Substitutions in an antibody Fv against an archaeal nucleotidyltransferase

The starting design was an antibody Fv modelled across the N-terminal loop and first helix of a putative archaeal nucleotidyltransferase, with its edge against the target's C-terminal segment. Nothing was tested in the laboratory: all structures and effects on binding were computed.

Target sequence: MNASGSKISLADERRERAVEEFVKRATQRYGNRIRSVTLFGSVARGAAGEESEIDILVVIDEEDFRLRRKLIGLSFDILLETGGDLSVKVLSDRDFQARKTHSFLRNVLAEGAKLA

Starting design: VH: EVQLVQSGAEVKKPGSSVKVSCKASGGTFDLFVISWVRQAPGQGLEWMGAIYILINTTNYAQKFQGRVTITADESTSTAYMELSSLRSEDTAVYYCARLHIIVLAFQYWGQGTLVTVSS VL: NFMLTQPHSVSESPGKTVTISCTRSSGSIGSHPVQWYQQRPGSAPTTVIYENSKRPSGVPDRFSGSIDSSSNSASLTISGLKTEDEADYYCQSSDSPRFPAVFGGGTKLTVL

Structure prediction before any mutation:
Amino acid sequence: MNASGSKISLADERRERAVEEFVKRATQRYGNRIRSVTLFGSVARGAAGEESEIDILVVIDEEDFRLRRKLIGLSFDILLETGGDLSVKVLSDRDFQARKTHSFLRNVLAEGAKLA
Amino acid sequence: EVQLVQSGAEVKKPGSSVKVSCKASGGTFDLFVISWVRQAPGQGLEWMGAIYILINTTNYAQKFQGRVTITADESTSTAYMELSSLRSEDTAVYYCARLHIIVLAFQYWGQGTLVTVSS
Amino acid sequence: NFMLTQPHSVSESPGKTVTISCTRSSGSIGSHPVQWYQQRPGSAPTTVIYENSKRPSGVPDRFSGSIDSSSNSASLTISGLKTEDEADYYCQSSDSPRFPAVFGGGTKLTVL
Repeated sequence: MNASGSKISLADERRERAVEEFVKRATQRYGNRIRSVTLFGSVARGAAGEESEIDILVVIDEEDFRLRRKLIGLSFDILLETGGDLSVKVLSDRDFQARKTHSFLRNVLAEGAKLA
Repeated sequence: EVQLVQSGAEVKKPGSSVKVSCKASGGTFDLFVISWVRQAPGQGLEWMGAIYILINTTNYAQKFQGRVTITADESTSTAYMELSSLRSEDTAVYYCARLHIIVLAFQYWGQGTLVTVSS
Repeated sequence: NFMLTQPHSVSESPGKTVTISCTRSSGSIGSHPVQWYQQRPGSAPTTVIYENSKRPSGVPDRFSGSIDSSSNSASLTISGLKTEDEADYYCQSSDSPRFPAVFGGGTKLTVL
């Protein structure tokens, strides 16, 4: 048996690289504003197809349209650099706390992988 | 390609501490999530805790909370696991393993370090 | 918190098919991906299945994985069983926050 174990699919390697770069840049640039970063969706469940995007929820301390745009802008830079397609969703902590029992965030909390 | 090389076997007395090292080569060490997993003789794999090096954040299994400390030294690309107040039931092979953060699989494993706790 | 339960041992003859189960005690088996590791005596584990059903490059296609929501379990199936498949097999999944891992208790596969 070829027992490498380390030869994960190229799609998943690109996804890891993209997520690593996102977490690195987001925390270095905006870390004091970020409450959490959570991977969710079909990738987190192990149900992703080859071209599936990577769903990320970022919770920030306070609503800030410019910070939201900067965090989403990181995803475009990382797509170009790594080929990993990040779908970044940003919520304020207030909105997150208010909605965490609703179906969408309930699923994110149940199925997601908290990265930061 | 990542490789994880662990420190050698140790024999310890009850009540003492052990610190096992895990030196990484390849990859970008500060991006790693390193877990420690132990295996007592004839027993299964038991997760002890992890460190996400980039953000210097640890998470410990409840069973080991208060006895385990996981650290990393970026300058030497080395992670450490320290287990204190050793008992005979802590006799095990201790592995470090690097987690692939997308698939949540342990992609790379160290060779293991046998720690024997005996009087 | 959840547990993953595996049979302690299974055995089967060369050329046959074996299935090893991994049952999750609480929460959905589908909430996080399930991995399978092979461990031979004296060696570190190696991945044979990740993300429920994917094989790392170099793992023979006679290894397959699946999940079943109705029984809340994962399965590792090895067809065309060979004597080199004799090993311990562990399933693994995660709890939600900060990369905790849960391993099944392990299954010793004996090839007669």

Numbering is sequential along each chain, and antibody residues are marked heavy or light. CDR-H3 occupied the centre of the interface. Heavy Arg98 formed salt bridges with target Glu16 and Glu20, heavy His100 through Val103 lay along the first helix, and heavy Gln107 joined CDR-L2 in holding the N-terminal loop. CDR-H2 and CDR-L3 reached the C-terminal strand.

1. The first candidate paired heavy Ile55Leu with light Ser57Thr, and predicted affinity rose. In CDR-H2, leucine rested against target Ala116 as isoleucine had. In CDR-L2, threonine kept serine's contact and backbone hydrogen bond with target Lys7. The unchanged partners did not explain the gain, and neither substitution could be credited alone. Both were carried forward in the running best.

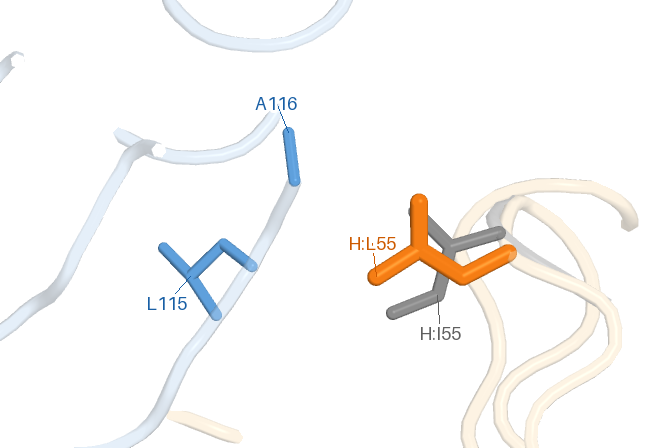
Heavy Ile55Leu beside target Leu115 and Ala116, with the old binder laid onto the new pose (in all close-ups, old side chain gray, new orange, target residues blue). In every panel, a dashed line is a polar contact in that particular model; some don't hold up in repeat predictions, and the text doesn't count them.

2. With heavy His100Trp, the candidate ranked far lower than the running best. This CDR-H3 histidine had fitted among target Ile8, Asp12 and Glu16, where the loop met the helix. The variant could not be placed reliably, perhaps because the larger indole ring lacked room.

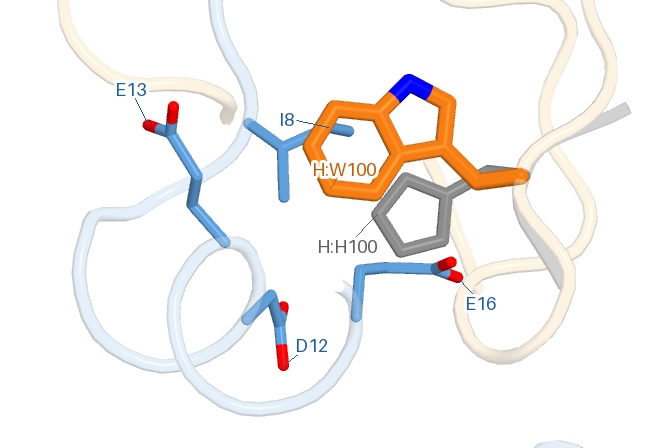
Heavy His100Trp among target Ile8, Asp12, Glu13 and Glu16.

3. Heavy His100Tyr and light Ser96Phe together made the modelled interaction much weaker. The first replaced the same central histidine, and the second enlarged a CDR-L3 serine that had only grazed target Leu109 through Gly112. No dependable pose emerged. Crowding at heavy position 100 was again plausible, but either ring could have been responsible.

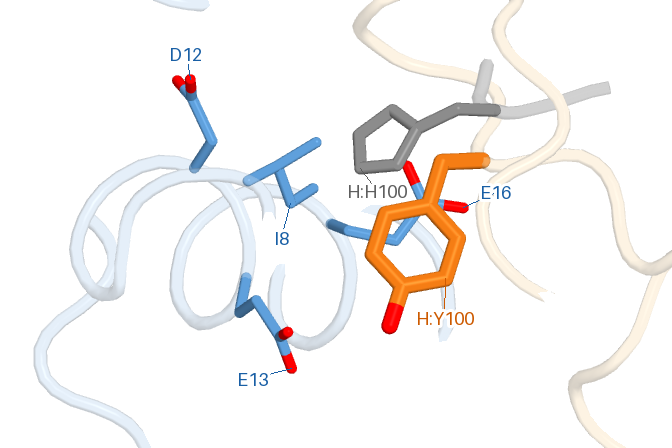
Heavy His100Tyr among target Ile8, Asp12, Glu13 and Glu16.

4. After light Pro56Asn, predicted affinity fell steeply. In the running best, this CDR-L2 proline lay against target Ser6, next to the backbone hydrogen bond of light Thr57. The new contacts were uncertain, but losing proline's rigidity may have loosened that pairing.

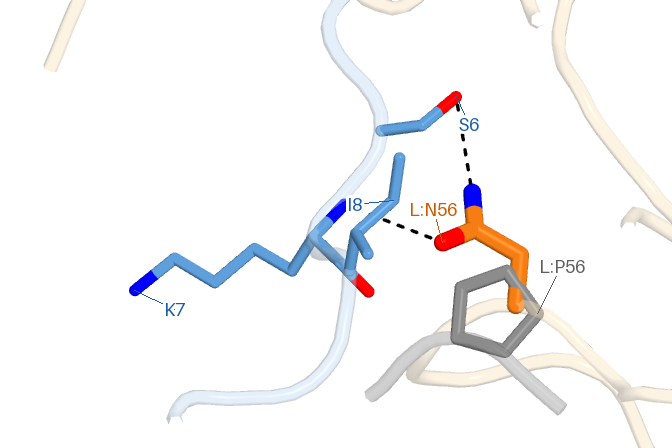
Light Pro56Asn beside target Ser6, Lys7 and Ile8.

5. Light Tyr50Lys ranked far lower. The framework tyrosine had covered target Ile8 and hydrogen-bonded to the backbone of target Ser9. With lysine, the complex had no well-defined arrangement. A flexible, charged chain was probably a poor replacement for a broad ring with a hydroxyl at its tip.

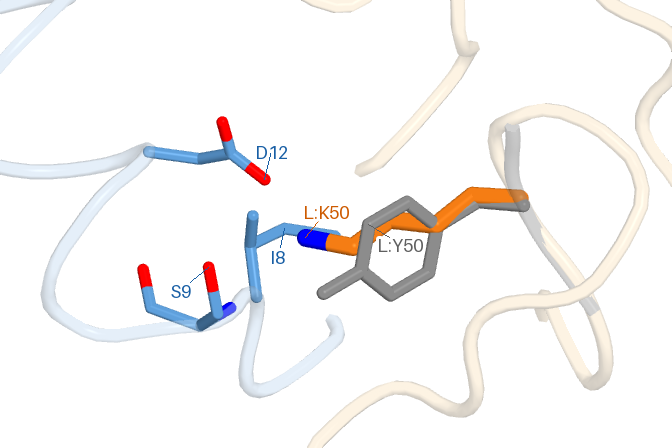
Light Tyr50Lys, laid onto the earlier pose, near target Ile8, Ser9 and Asp12.

6. The substitution light Glu51Asp weakened the modelled interaction. At this CDR-L2 position, both acids touched target Gly46 and sat near the like charge of target Asp12. Shortening the side chain thus left the apparent repulsion in place, although the contacts did not show why it did worse.

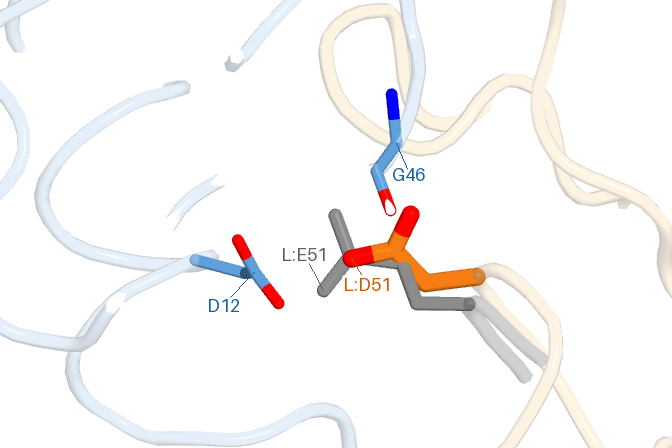
Light Glu51Asp near target Asp12 and Gly46.

7. Heavy Gln107Asp was combined with light Thr57Ser, and predicted affinity fell sharply. The CDR-H3 glutamine had touched target Ile8 and hydrogen-bonded to target Glu13 and the Ser6 backbone. Aspartate, shorter and without a side-chain donor, might repel that glutamate. The light substitution restored the starting residue beside target Lys7, so the aspartate seemed the likelier cause, but it was not tested alone and the pose was unreliable.

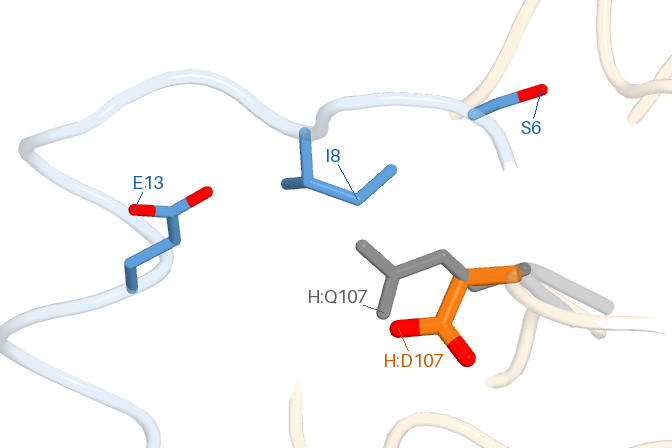
Heavy Gln107Asp near target Ser6, Ile8 and Glu13.

8. The candidate bearing heavy Ile101Tyr ranked lower. Tyrosine kept this CDR-H3 position's backbone hydrogen bond to target Glu16 and its contact with Val19, and also reached target Glu20 and Leu39. Further contacts appeared near both ends of the target chain. Touching more residues did not help, possibly because the large, polar-tipped ring fitted the helix less comfortably.

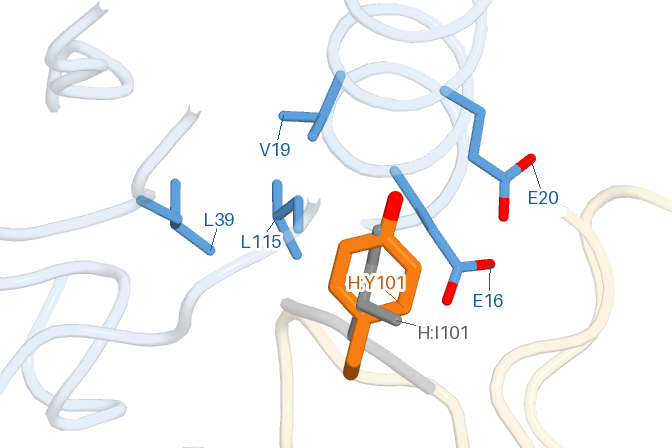
Heavy Ile101Tyr among target Glu16, Val19, Glu20, Leu39 and Leu115.

9. Light Arg98Asn lowered predicted affinity. The CDR-L3 arginine had leaned on target Ala113, whereas asparagine only brushed target Lys114. The long side chain's reach may have mattered more than removing a positive charge near that lysine.

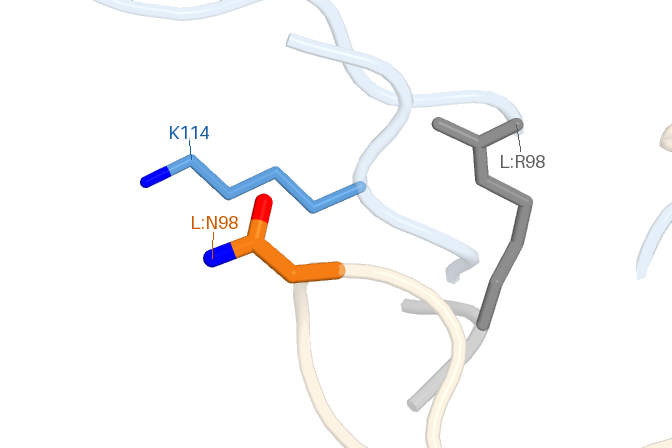
Light Arg98Asn beside target Lys114, with the old binder laid onto the new pose.

10. With heavy Leu31Lys, the modelled interaction became far weaker. The CDR-H1 leucine had sat against target Glu20 and Val23. Lysine might have paired with the glutamate, but no trustworthy pose resulted, suggesting that this patch favored nonpolar packing over an added charge.

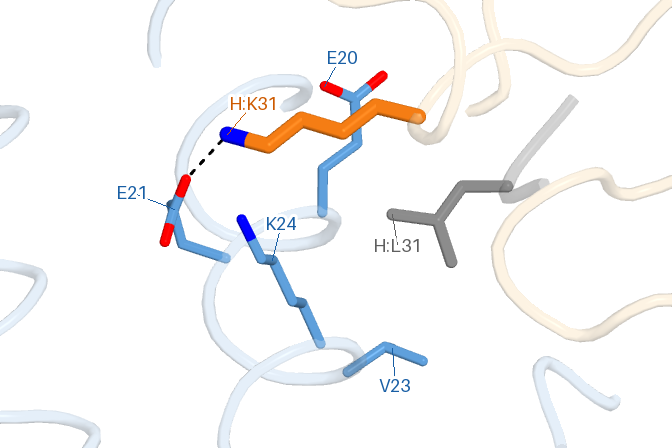
Heavy Leu31Lys near target Glu20, Glu21, Val23 and Lys24.

11. A candidate with heavy Ile101Pro and light Lys54Arg ranked far lower. Proline lacks the backbone NH that presumably supplied isoleucine's hydrogen bond to target Glu16. In CDR-L2, arginine kept the charge but changed the shape of a lysine that had formed a salt bridge with target Asp12, close to target Arg15. The variant's placement was uncertain, and the two effects could not be separated.

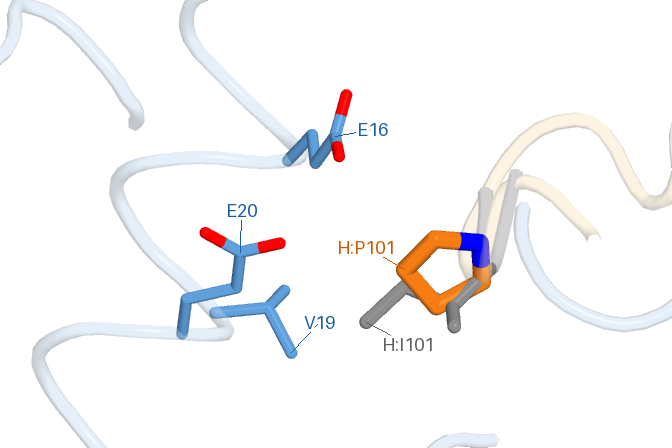
Heavy Ile101Pro beside target Glu16, Val19 and Glu20.

12. Heavy Tyr52Phe left predicted affinity about the same. The CDR-H2 tyrosine had touched target Leu115 and hydrogen-bonded to its backbone, while phenylalanine settled against target Val23. The hydroxyl appeared dispensable, perhaps because the new nonpolar contact compensated. The running best kept tyrosine.

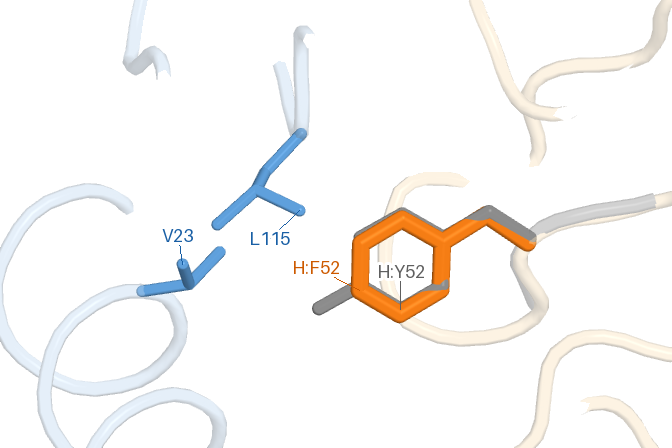
Heavy Tyr52Phe near target Val23 and Leu115, with the old binder laid onto the new pose.

13. Heavy Ile102Val strengthened the modelled interaction and entered the running best. One carbon smaller, this CDR-H3 residue stayed against target Arg15 and Glu16 but exchanged target Val43 for Val19. Light Asn52 also gained a hydrogen bond to the backbone of target Gly46. The trimmed side chain may have let the loop sit more snugly on the helix.

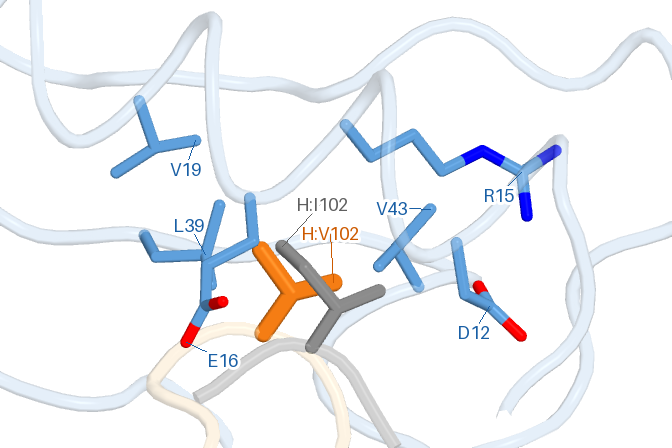
Heavy Ile102Val among target Asp12, Arg15, Glu16, Val19, Leu39 and Val43.

14. With light Pro97Glu, predicted affinity rose greatly, and the candidate became the running best. The CDR-L3 proline had made no consistent contact, and glutamate itself only skimmed target Lys114. However, neighboring light Ser96 gained a backbone-to-backbone hydrogen bond with that lysine, while the light Asn52 bond was lost. Removing proline may have freed the loop to pair with the strand, with charge attraction possibly helping.

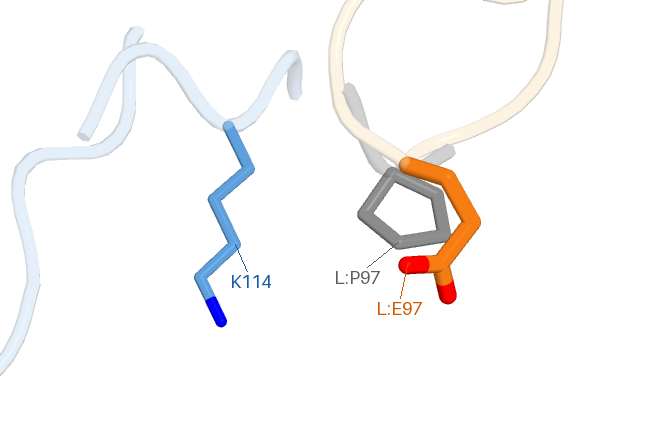
Light Pro97Glu beside target Lys114.

15. Light Pro56Arg ranked lower and was not kept. Arginine lay against target Lys7 instead of Ser6, which heavy Tyr108 now touched. As with asparagine at this position, the loss was consistent with proline helping to shape CDR-L2.

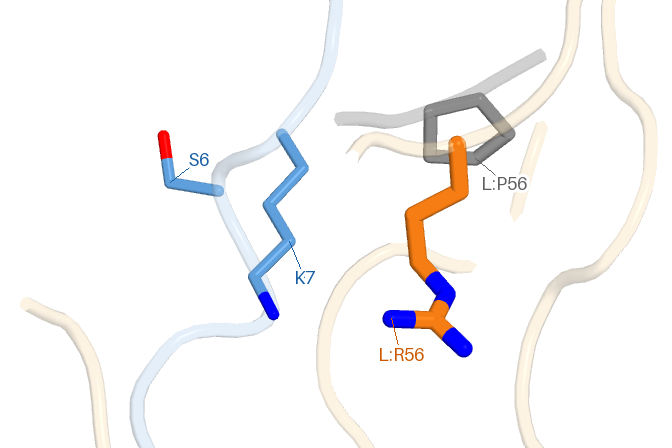
Light Pro56Arg beside target Ser6 and Lys7.

The best design overall was candidate 14, carrying heavy Ile55Leu and Ile102Val with light Ser57Thr and Pro97Glu. It ranked far higher than the start, and its interface was predicted with confidence.

Final design: VH: EVQLVQSGAEVKKPGSSVKVSCKASGGTFDLFVISWVRQAPGQGLEWMGAIYILLNTTNYAQKFQGRVTITADESTSTAYMELSSLRSEDTAVYYCARLHIVVLAFQYWGQGTLVTVSS VL: NFMLTQPHSVSESPGKTVTISCTRSSGSIGSHPVQWYQQRPGSAPTTVIYENSKRPTGVPDRFSGSIDSSSNSASLTISGLKTEDEADYYCQSSDSERFPAVFGGGTKLTVL

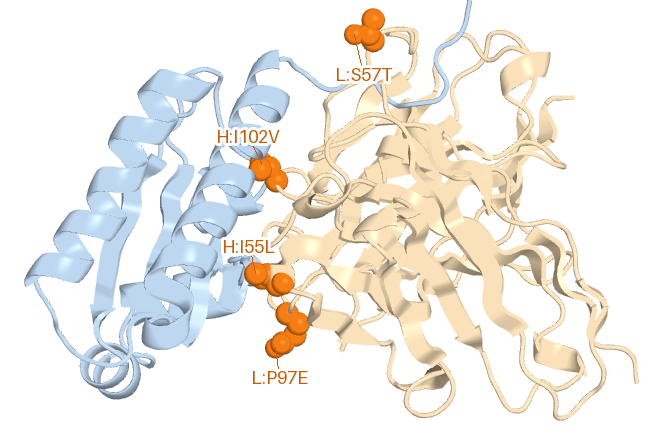
The final complex, with the target pale blue, the binder pale orange and side chains differing from the start as orange spheres.

Along the target's first helix, the predictions favored a compact CDR-H3: heavy His100 against target Ile8 and Asp12, and aliphatic heavy Ile101 and Val102 around target Val19, with a backbone hydrogen bond to Glu16. Heavy Arg98 supplied salt bridges, although it was never varied. Farther along, they favored nonpolar heavy Leu31 and accepted either tyrosine or phenylalanine at heavy position 52.

At the target's N-terminal loop, the preferred designs kept aromatic light Tyr50, rigid light Pro56 and the neutral amide of heavy Gln107. At the C-terminal strand, the predictions favored glutamate over proline at light position 97, flanked by the backbone pairing of light Ser96 and the long side chain of light Arg98. They argued against larger rings at heavy positions 100 and 101, lysine at heavy 31 or light 50, a shorter acid at light 51, and loss of the proline at light 56.